The target is acylphosphatase from Archaeoglobales.

Target sequence: MRVEVYVEGVVQGVGFRYFTQRIAKEIGIKGFVKNLADGRVYIVADGDEEQLDKFLSYIKKGSRSSIVRRVEVREIEESEKFENFNIRF

Starting nanobody binder, numbered sequentially: QVQLQESGGGSVQAGGSLKLSCAASGRSISKLDVGWFRQAPGQDREFVATIYRFFGTRYADSVKGRFTISRDNAKNTGYLQMNSLKPEDTAVYYCAADEAGHFGLPVKLTYWGQGTQVTVSS

Backbone model:
């Protein structure tokens, strides 16, 4: 299952992308994370339902220096194959 | 369209327990965020608990540790286990649901049941 995630809050410049990558690798989530120009963080996450539930529970909590105010999740079709979890621009 | 039907309300003495059920139809409950709200006479509707598809559970402070929200996907039914009930828990309890995928405030739930009465006597 693949989801796209928009994270809103104090989430840029606070180590949130590195936190996201670390958690994704620990759980086995594939995909990427990037900052958006509007101040949000965008994530594409590929995993089974149990992996995604665990991953998203960490995302809503956020990193020590971040403040996560809103999270939006949508299921999307698999079009790009991911072998790792990377930080993108 | 999602339809919700509450059941399991009734009268109980303080310290007692009740389990409310919320039967869903029109959509699989596994694809929904499900919540419980309550309204006592002359008061505004009050948030009780939510179980999210993706974000776990959330409870009002007034019920935390006493109430447990859950769901059974096979029965397409949500539940609210209410333990250590107090007279101030007396209210009409509403099941509510929404399409999953939104975490944050305010809690937005679009579909509502008709409610079930819970009465706790001292």
């Amino acid at each position: 299952m693949r989801v796209e995630v928009y994270v809103e809050g104090v989430v840029q410049g606070v180590g949130f992308r590195y936190f996201t990558q670390r958690i994704a690798k620990e759980i086995g989530i594939k995909g990427f994370v990037k900052n958006l120009a509007d101040g949000r963080v965008y994530i594409v996450a590929d995993g089974d339902e149990e992996q995604l539930d665990k991953f998203l529970s960490y995302i809503k909590k956020g990193s020590r220096s971040s403040i996560v105010r809103r999270v939006e999740v949508r299921e999307i079709e698999e079009s790009e194959k991911f072998e790792n979890f990377n930080i993108r621009f | 369209q999602v339809q919700l039907q509450e059941s399991g309300g009734g009268s109980v003495q303080a310290g007692g327990s009740l389990k409310l059920s919320c039967a869903a139809s029109g959509r699989s409950i596994s694809k929904l965020d499900v919540g419980w709200f309550r309204q006592a006479p002359g008061q505004d509707r009050e948030f009780v608990a939510t179980i999210y598809r993706f974000f776990g559970t959330r409870y009002a402070d007034s019920v935390k540790g006493r109430f447990t929200i859950s769901r059974d996907n096979a029965k397409n039914t949500g539940y609210l286990q209410m333990n250590s009930l107090k007279p101030e828990d007396t209210a009409v309890y509403y099941c509510a649901a929404d399409e999953a995928g939104h975490f944050g405030l305010p809690v937005k739930l679009t579909y509502w049941g008709q409610g079930t009465q819970v009465t706790v006597s001292s």

All structures and binding effects here are model predictions, and experiments might show otherwise.

## Design 1

Should the binder's Phe55 to Pro and Phe103 to Leu go into affinity maturation? No; they are predicted to undermine binding. In the starting template, both rings touch the target's Lys60 and Val71, and Phe55 also reaches Leu56 and Val73. The variant cannot be placed reliably, perhaps because smaller side chains cover this largely nonpolar patch poorly.

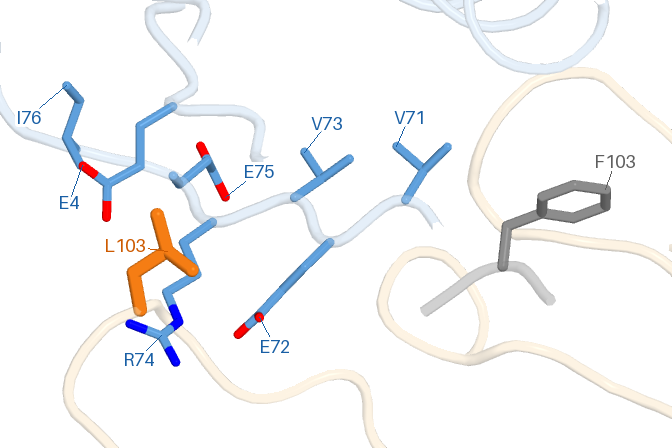
Phe103 to Leu on the template's pose near target Val71 to Ile76, with the old side chain gray, the new orange and target residues blue. Dashes in these pictures mark polar contacts in a single prediction; the text counts only contacts that most of the models share.

## Design 2

Lys108 to Glu: keep or toss? Either; predicted binding is about the same. Neither side chain makes lasting contact with the target from this CDR3 position, which may explain why reversing the charge matters little. The template stays.

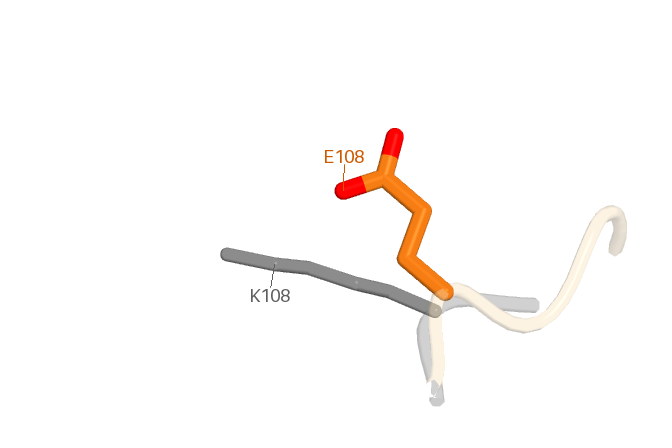
Lys108 to Glu, with the old binder laid onto the new pose and no target residue close enough to draw.

## Design 3

Does combining Arg53 to His, Gly56 to Asp and Phe103 to His make a better binder? No, a poorer one is predicted, with an uncertain pose. Arg53 forms salt bridges with the target's Glu49 and Glu75, which a shorter, mostly neutral histidine is unlikely to reproduce. Position 103 also becomes more polar, while Gly56 has no steady contact to lose.

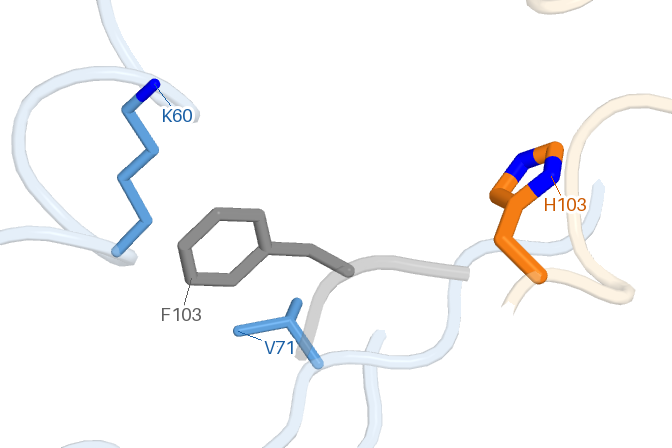
Phe103 to His on the template's pose, beside target Lys60 and Val71.

## Design 4

Should Gly101 to Gln and Phe103 to Tyr go forward? Yes; they are predicted to boost binding, and this becomes the template. Both positions retain their backbone hydrogen bonds, 101 to the target's Val73 and 103 to Val71, and tyrosine preserves the ring's contacts. The binder's Leu105 gains a backbone hydrogen bond to target Arg70. CDR3 may sit better along this strand, though neither substitution can be credited alone.

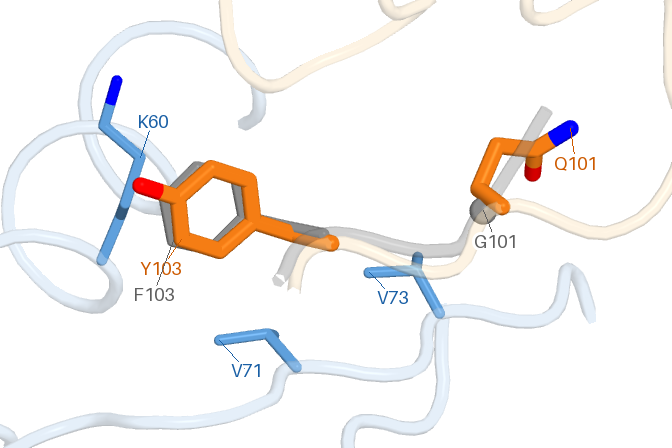
Gly101 to Gln and Phe103 to Tyr, with target Lys60, Val71 and Val73.

## Design 5

Phe54 to Trp, His102 to Ile and Lys108 to Glu: keep or toss? Keep; predicted binding improves, and all three enter the template. Phe54 touches the target's Met1, Leu56 and Val73, whereas the larger tryptophan trades Met1 for Glu49, Leu52 and Asp53 along the helix. Ile102 adds target Arg70 to its Glu72 contact, and Glu108 still has no steady partner. The broader coverage plausibly outweighs losing Tyr103's packing against Val71 and Leu105's hydrogen bond.

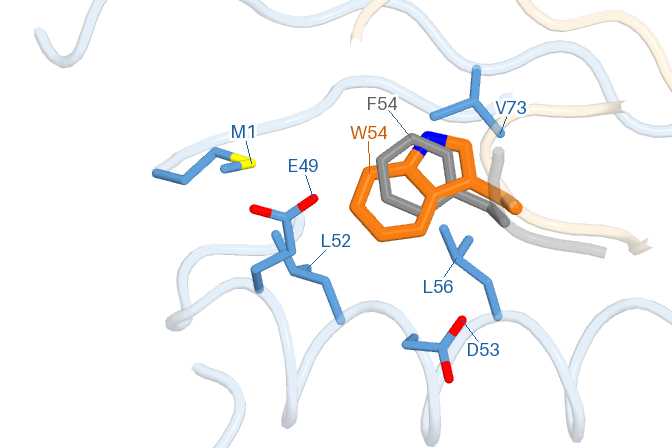
Phe54 to Trp among target Met1, Glu49, Leu52, Asp53, Leu56 and Val73.

## Design 6

Is a version with Lys31 to His, Gln101 to Lys and Tyr103 to Asp the better binder? No, it is predicted to be far poorer and has no dependable pose. It removes the lysine that pairs with the target's Glu75 and the ring lying against Lys60. It also places charges at both positions that bond to the target's backbone, so the cause could lie with any of the three.

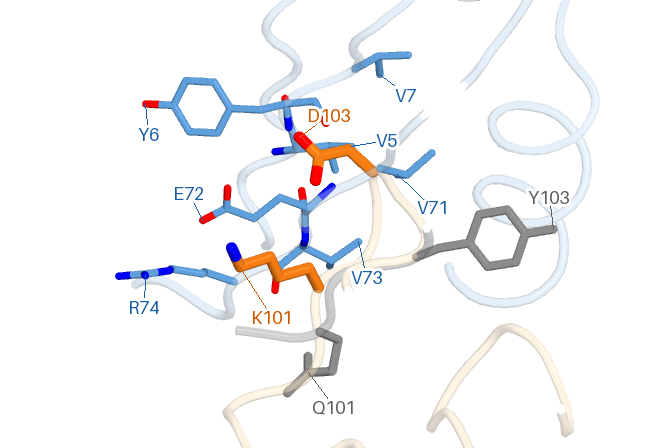
Gln101 to Lys and Tyr103 to Asp on the template's pose, near target Val5 to Val7 and Val71 to Arg74.

## Design 7

Should Arg27 to His and Trp54 to Tyr be carried on? No; they are expected to weaken binding. Position 27 makes no steady contact either way. Tyr54 keeps the target's Leu56 and Val73 but loses Glu49, Leu52 and Asp53, suggesting that a single ring cannot span the surface tryptophan covers.

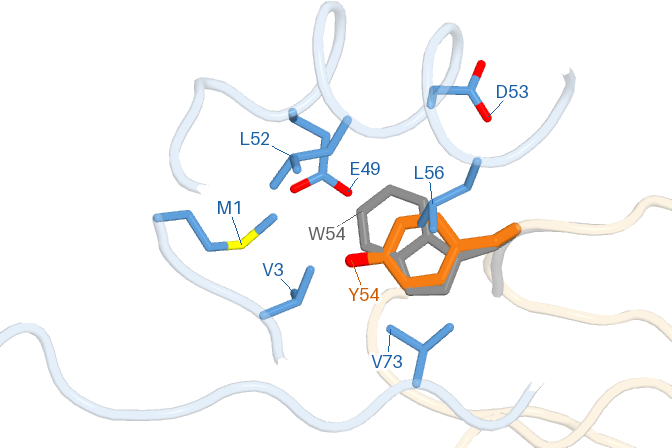
Trp54 to Tyr, with target Glu49, Leu52, Asp53, Leu56 and Val73.

## Design 8

Phe55 to Gly and Gln101 to Leu: keep or toss? Toss; predicted binding worsens sharply, and the pose becomes uncertain. Glycine leaves no side chain to cover the target's Leu56, Lys60, Val71 and Val73. Gln101 bonds through its backbone, which leucine could in principle also do, so the missing ring is the likelier cause.

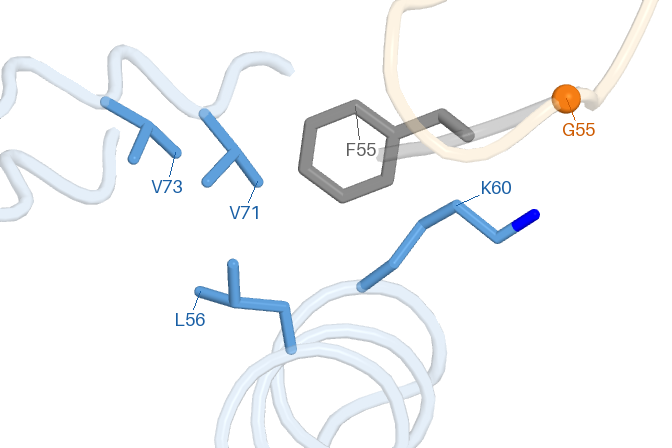
Phe55 to Gly on the template's pose, facing target Leu56, Lys60, Val71 and Val73.

## Design 9

Do Arg27 to Thr, Gln101 to Tyr and Tyr103 to Leu improve on the template? No, the prediction is a much poorer binder with no clear placement. Arg27 has no steady partner, but the other two residues hold CDR3 against the target's Val73 and Val71. Adding bulk at 101 while removing the ring at 103 may disturb that pairing.

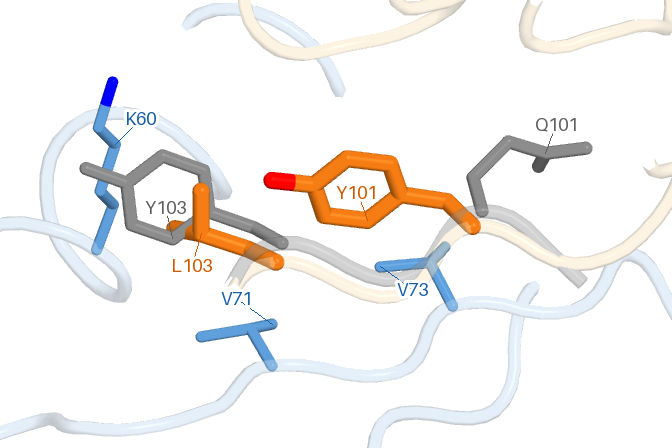
Gln101 to Tyr and Tyr103 to Leu, with target Lys60, Val71 and Val73.

## Design 10

Should Arg53 to Gly and Tyr103 to Phe go into the next round? No; they are predicted to undermine binding severely, leaving the pose unresolved. Phenylalanine at 103 already reaches the target's Lys60 in the starting design. Suspicion therefore falls mainly on glycine, which cannot replace Arg53's salt bridge to target Glu75.

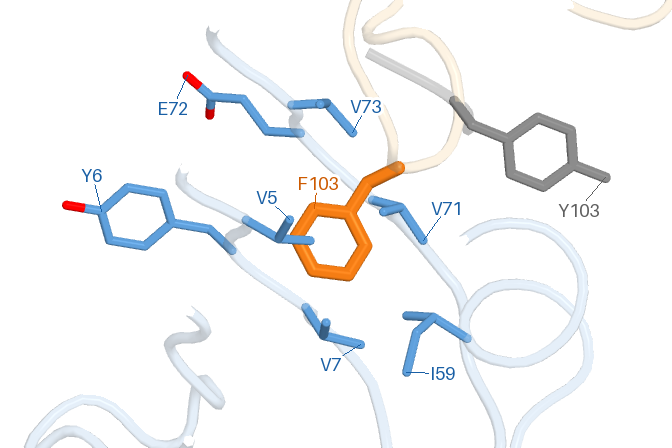
Tyr103 to Phe on the template's pose, near target Val5 to Val7, Ile59 and Val71 to Val73.

## Design 11

Ala100 to Phe, Gln101 to Ile and Ile102 to Val: keep or toss? Toss; modelled binding falls steeply, without a trustworthy pose. In the template, Ala100 grazes the target's Glu72, Val73 and Arg74, Gln101 bonds to Val73, and Ile102 rests against Arg70 and Glu72. A large ring at 100 might crowd this stretch, but its effect is not isolated.

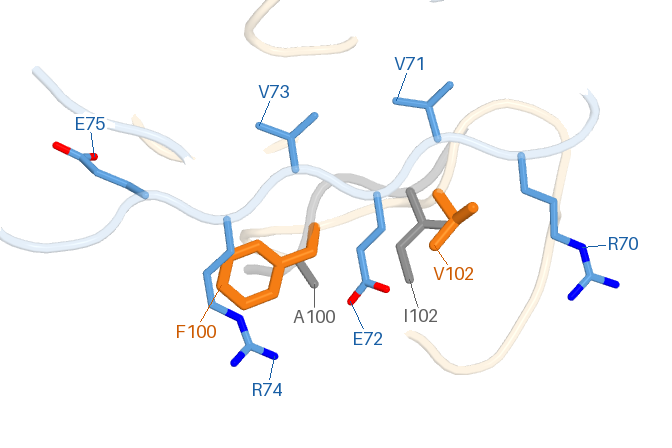
Ala100 to Phe and Ile102 to Val, along target Arg70 to Glu75.

## Design 12

Is the binder better with Phe55 to Ile and Tyr103 to Arg? No, it is predicted to be far poorer and cannot be positioned with confidence. Both rings that contact the target's Lys60 are gone. Isoleucine is nonpolar but lacks a broad, flat face, and arginine may bring a positive charge too near that lysine.

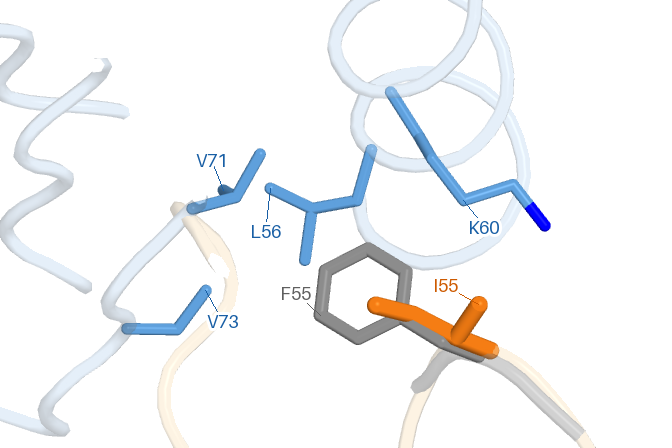
Phe55 to Ile on the template's pose, beside target Leu56, Lys60, Val71 and Val73.

## Design 13

Should Phe55 to Gly alone go forward? No; it is predicted to damage binding badly, and no reliable pose emerges. This substitution is thus enough to account for design 8. The ring's coverage of the target's Leu56, Lys60, Val71 and Val73 looks central, though glycine may also loosen CDR2.

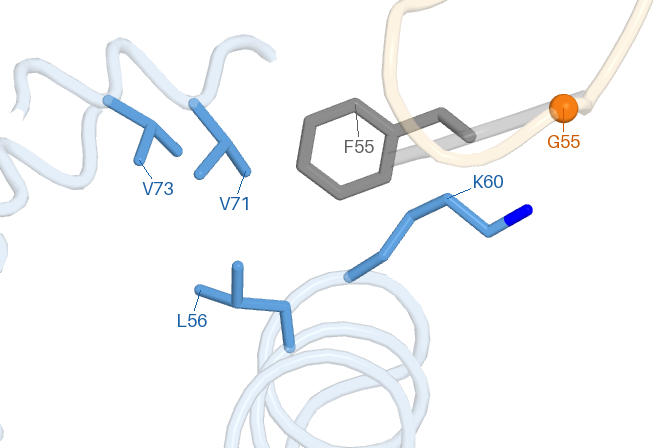
Phe55 to Gly on the template's pose, with target Leu56, Lys60, Val71 and Val73.

## Design 14

Arg53 to Thr: keep or toss? Toss; predicted binding worsens greatly, and the placement is doubtful. Short, neutral threonine cannot form arginine's salt bridge with the target's Glu75. Together with the histidine and glycine variants, this suggests a need for both reach and positive charge.

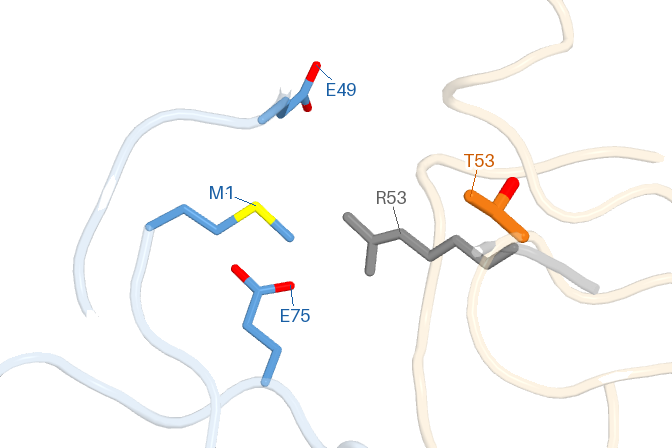
Arg53 to Thr near target Met1, Glu49 and Glu75.

## Design 15

Does Asp33 to Met make a better binder? Yes, a far better one is predicted, and it becomes the template. Neither residue steadily touches the target from this CDR1 position. Elsewhere, Trp54 gains a hydrogen bond to target Glu49, while Lys31 loses its salt bridge to Glu75 and Ile102 loses its packing against Arg70 and Glu72. These contacts do not explain so large a gain; methionine may act indirectly by supporting the loops.

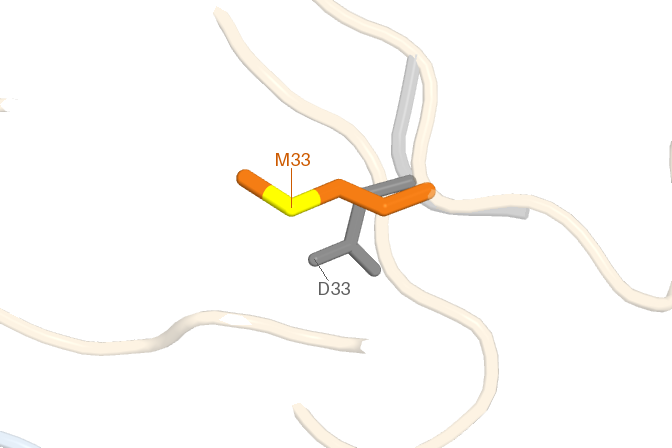
Asp33 to Met, with no target residue close enough to draw.

## Design 16

Should Ala100 to Arg, Ile102 to Thr and Gly104 to Ser go into affinity maturation? No; they are predicted to undermine binding heavily. Thr102 and Ser104 settle against the target's Arg70, which their predecessors only brush, and the binder's Glu108 forms a salt bridge with it. Arg100 pairs with target Glu72 but brings its charge close to Arg74, where alanine simply rests. That repulsion may outweigh the added contacts.

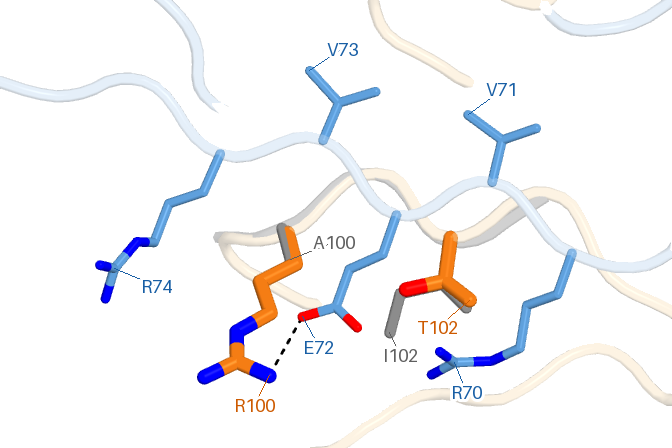
Ala100 to Arg and Ile102 to Thr, along target Arg70 to Arg74.

## Design 17

Trp54 to Leu, Ala100 to Arg and Gln101 to Trp: keep or toss? Toss; predicted binding is much worse. Leu54 still touches the target's Glu49 but loses the hydrogen bond to it, along with Val3, Asp53, Leu56 and Val73. Arg100 again pairs with Glu72, now near the like charges of both Arg70 and Arg74. Trp101 keeps its backbone bond and reaches target Met1, Val3 and Val73. The binder's Ile102 regains Arg70, while Phe55 loses Val71. The new contacts apparently cannot offset the lost coverage and repulsion.

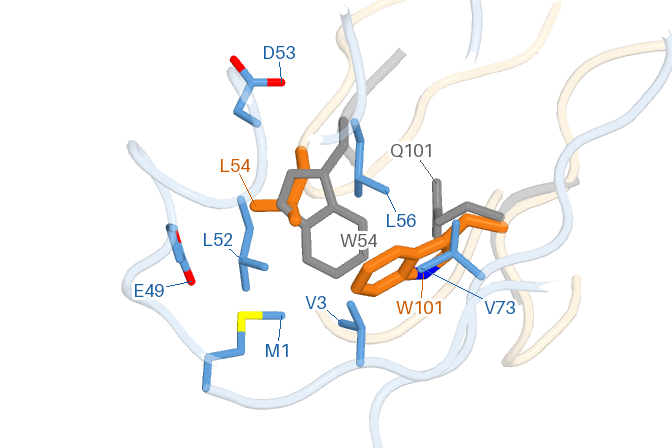
Trp54 to Leu and Gln101 to Trp, with target Met1, Val3, Glu49, Leu56 and Val73.

## What the target wants

Design 15 is the best overall, with a confidently modelled interface and predicted binding far better than at the start. It carries Asp33 to Met, Phe54 to Trp, Gly101 to Gln, His102 to Ile, Phe103 to Tyr and Lys108 to Glu.

Final sequence: QVQLQESGGGSVQAGGSLKLSCAASGRSISKLMVGWFRQAPGQDREFVATIYRWFGTRYADSVKGRFTISRDNAKNTGYLQMNSLKPEDTAVYYCAADEAQIYGLPVELTYWGQGTQVTVSS

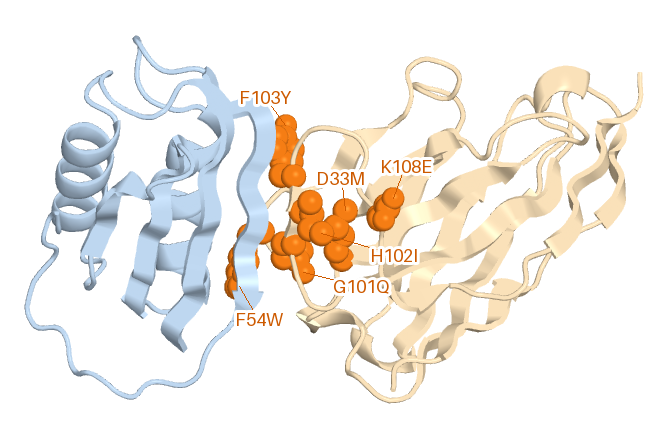
The final complex, with the target pale blue, the binder pale orange and side chains that differ from the start as orange spheres.

In the binder's CDR2, the predictions favor a long positive side chain followed by two aromatic ones. Arg53 pairs with the target's Glu49 and Glu75, Trp54 spans the helix and neighboring strands, and Phe55 covers the patch around Leu56 and Val71.

In CDR3, they favor backbone hydrogen bonds from Gln101 and Tyr103 to the target's Val73 and Val71, a ring at 103 against Lys60, and a small, neutral residue at 100 beside Arg74. Outside the contact surface, they strongly prefer methionine to aspartate at binder position 33.

They argue against removing Arg53 or Phe55 and, on evidence from combined substitutions only, against shrinking Trp54, placing charge at 103, or adding bulk or positive charge at 100.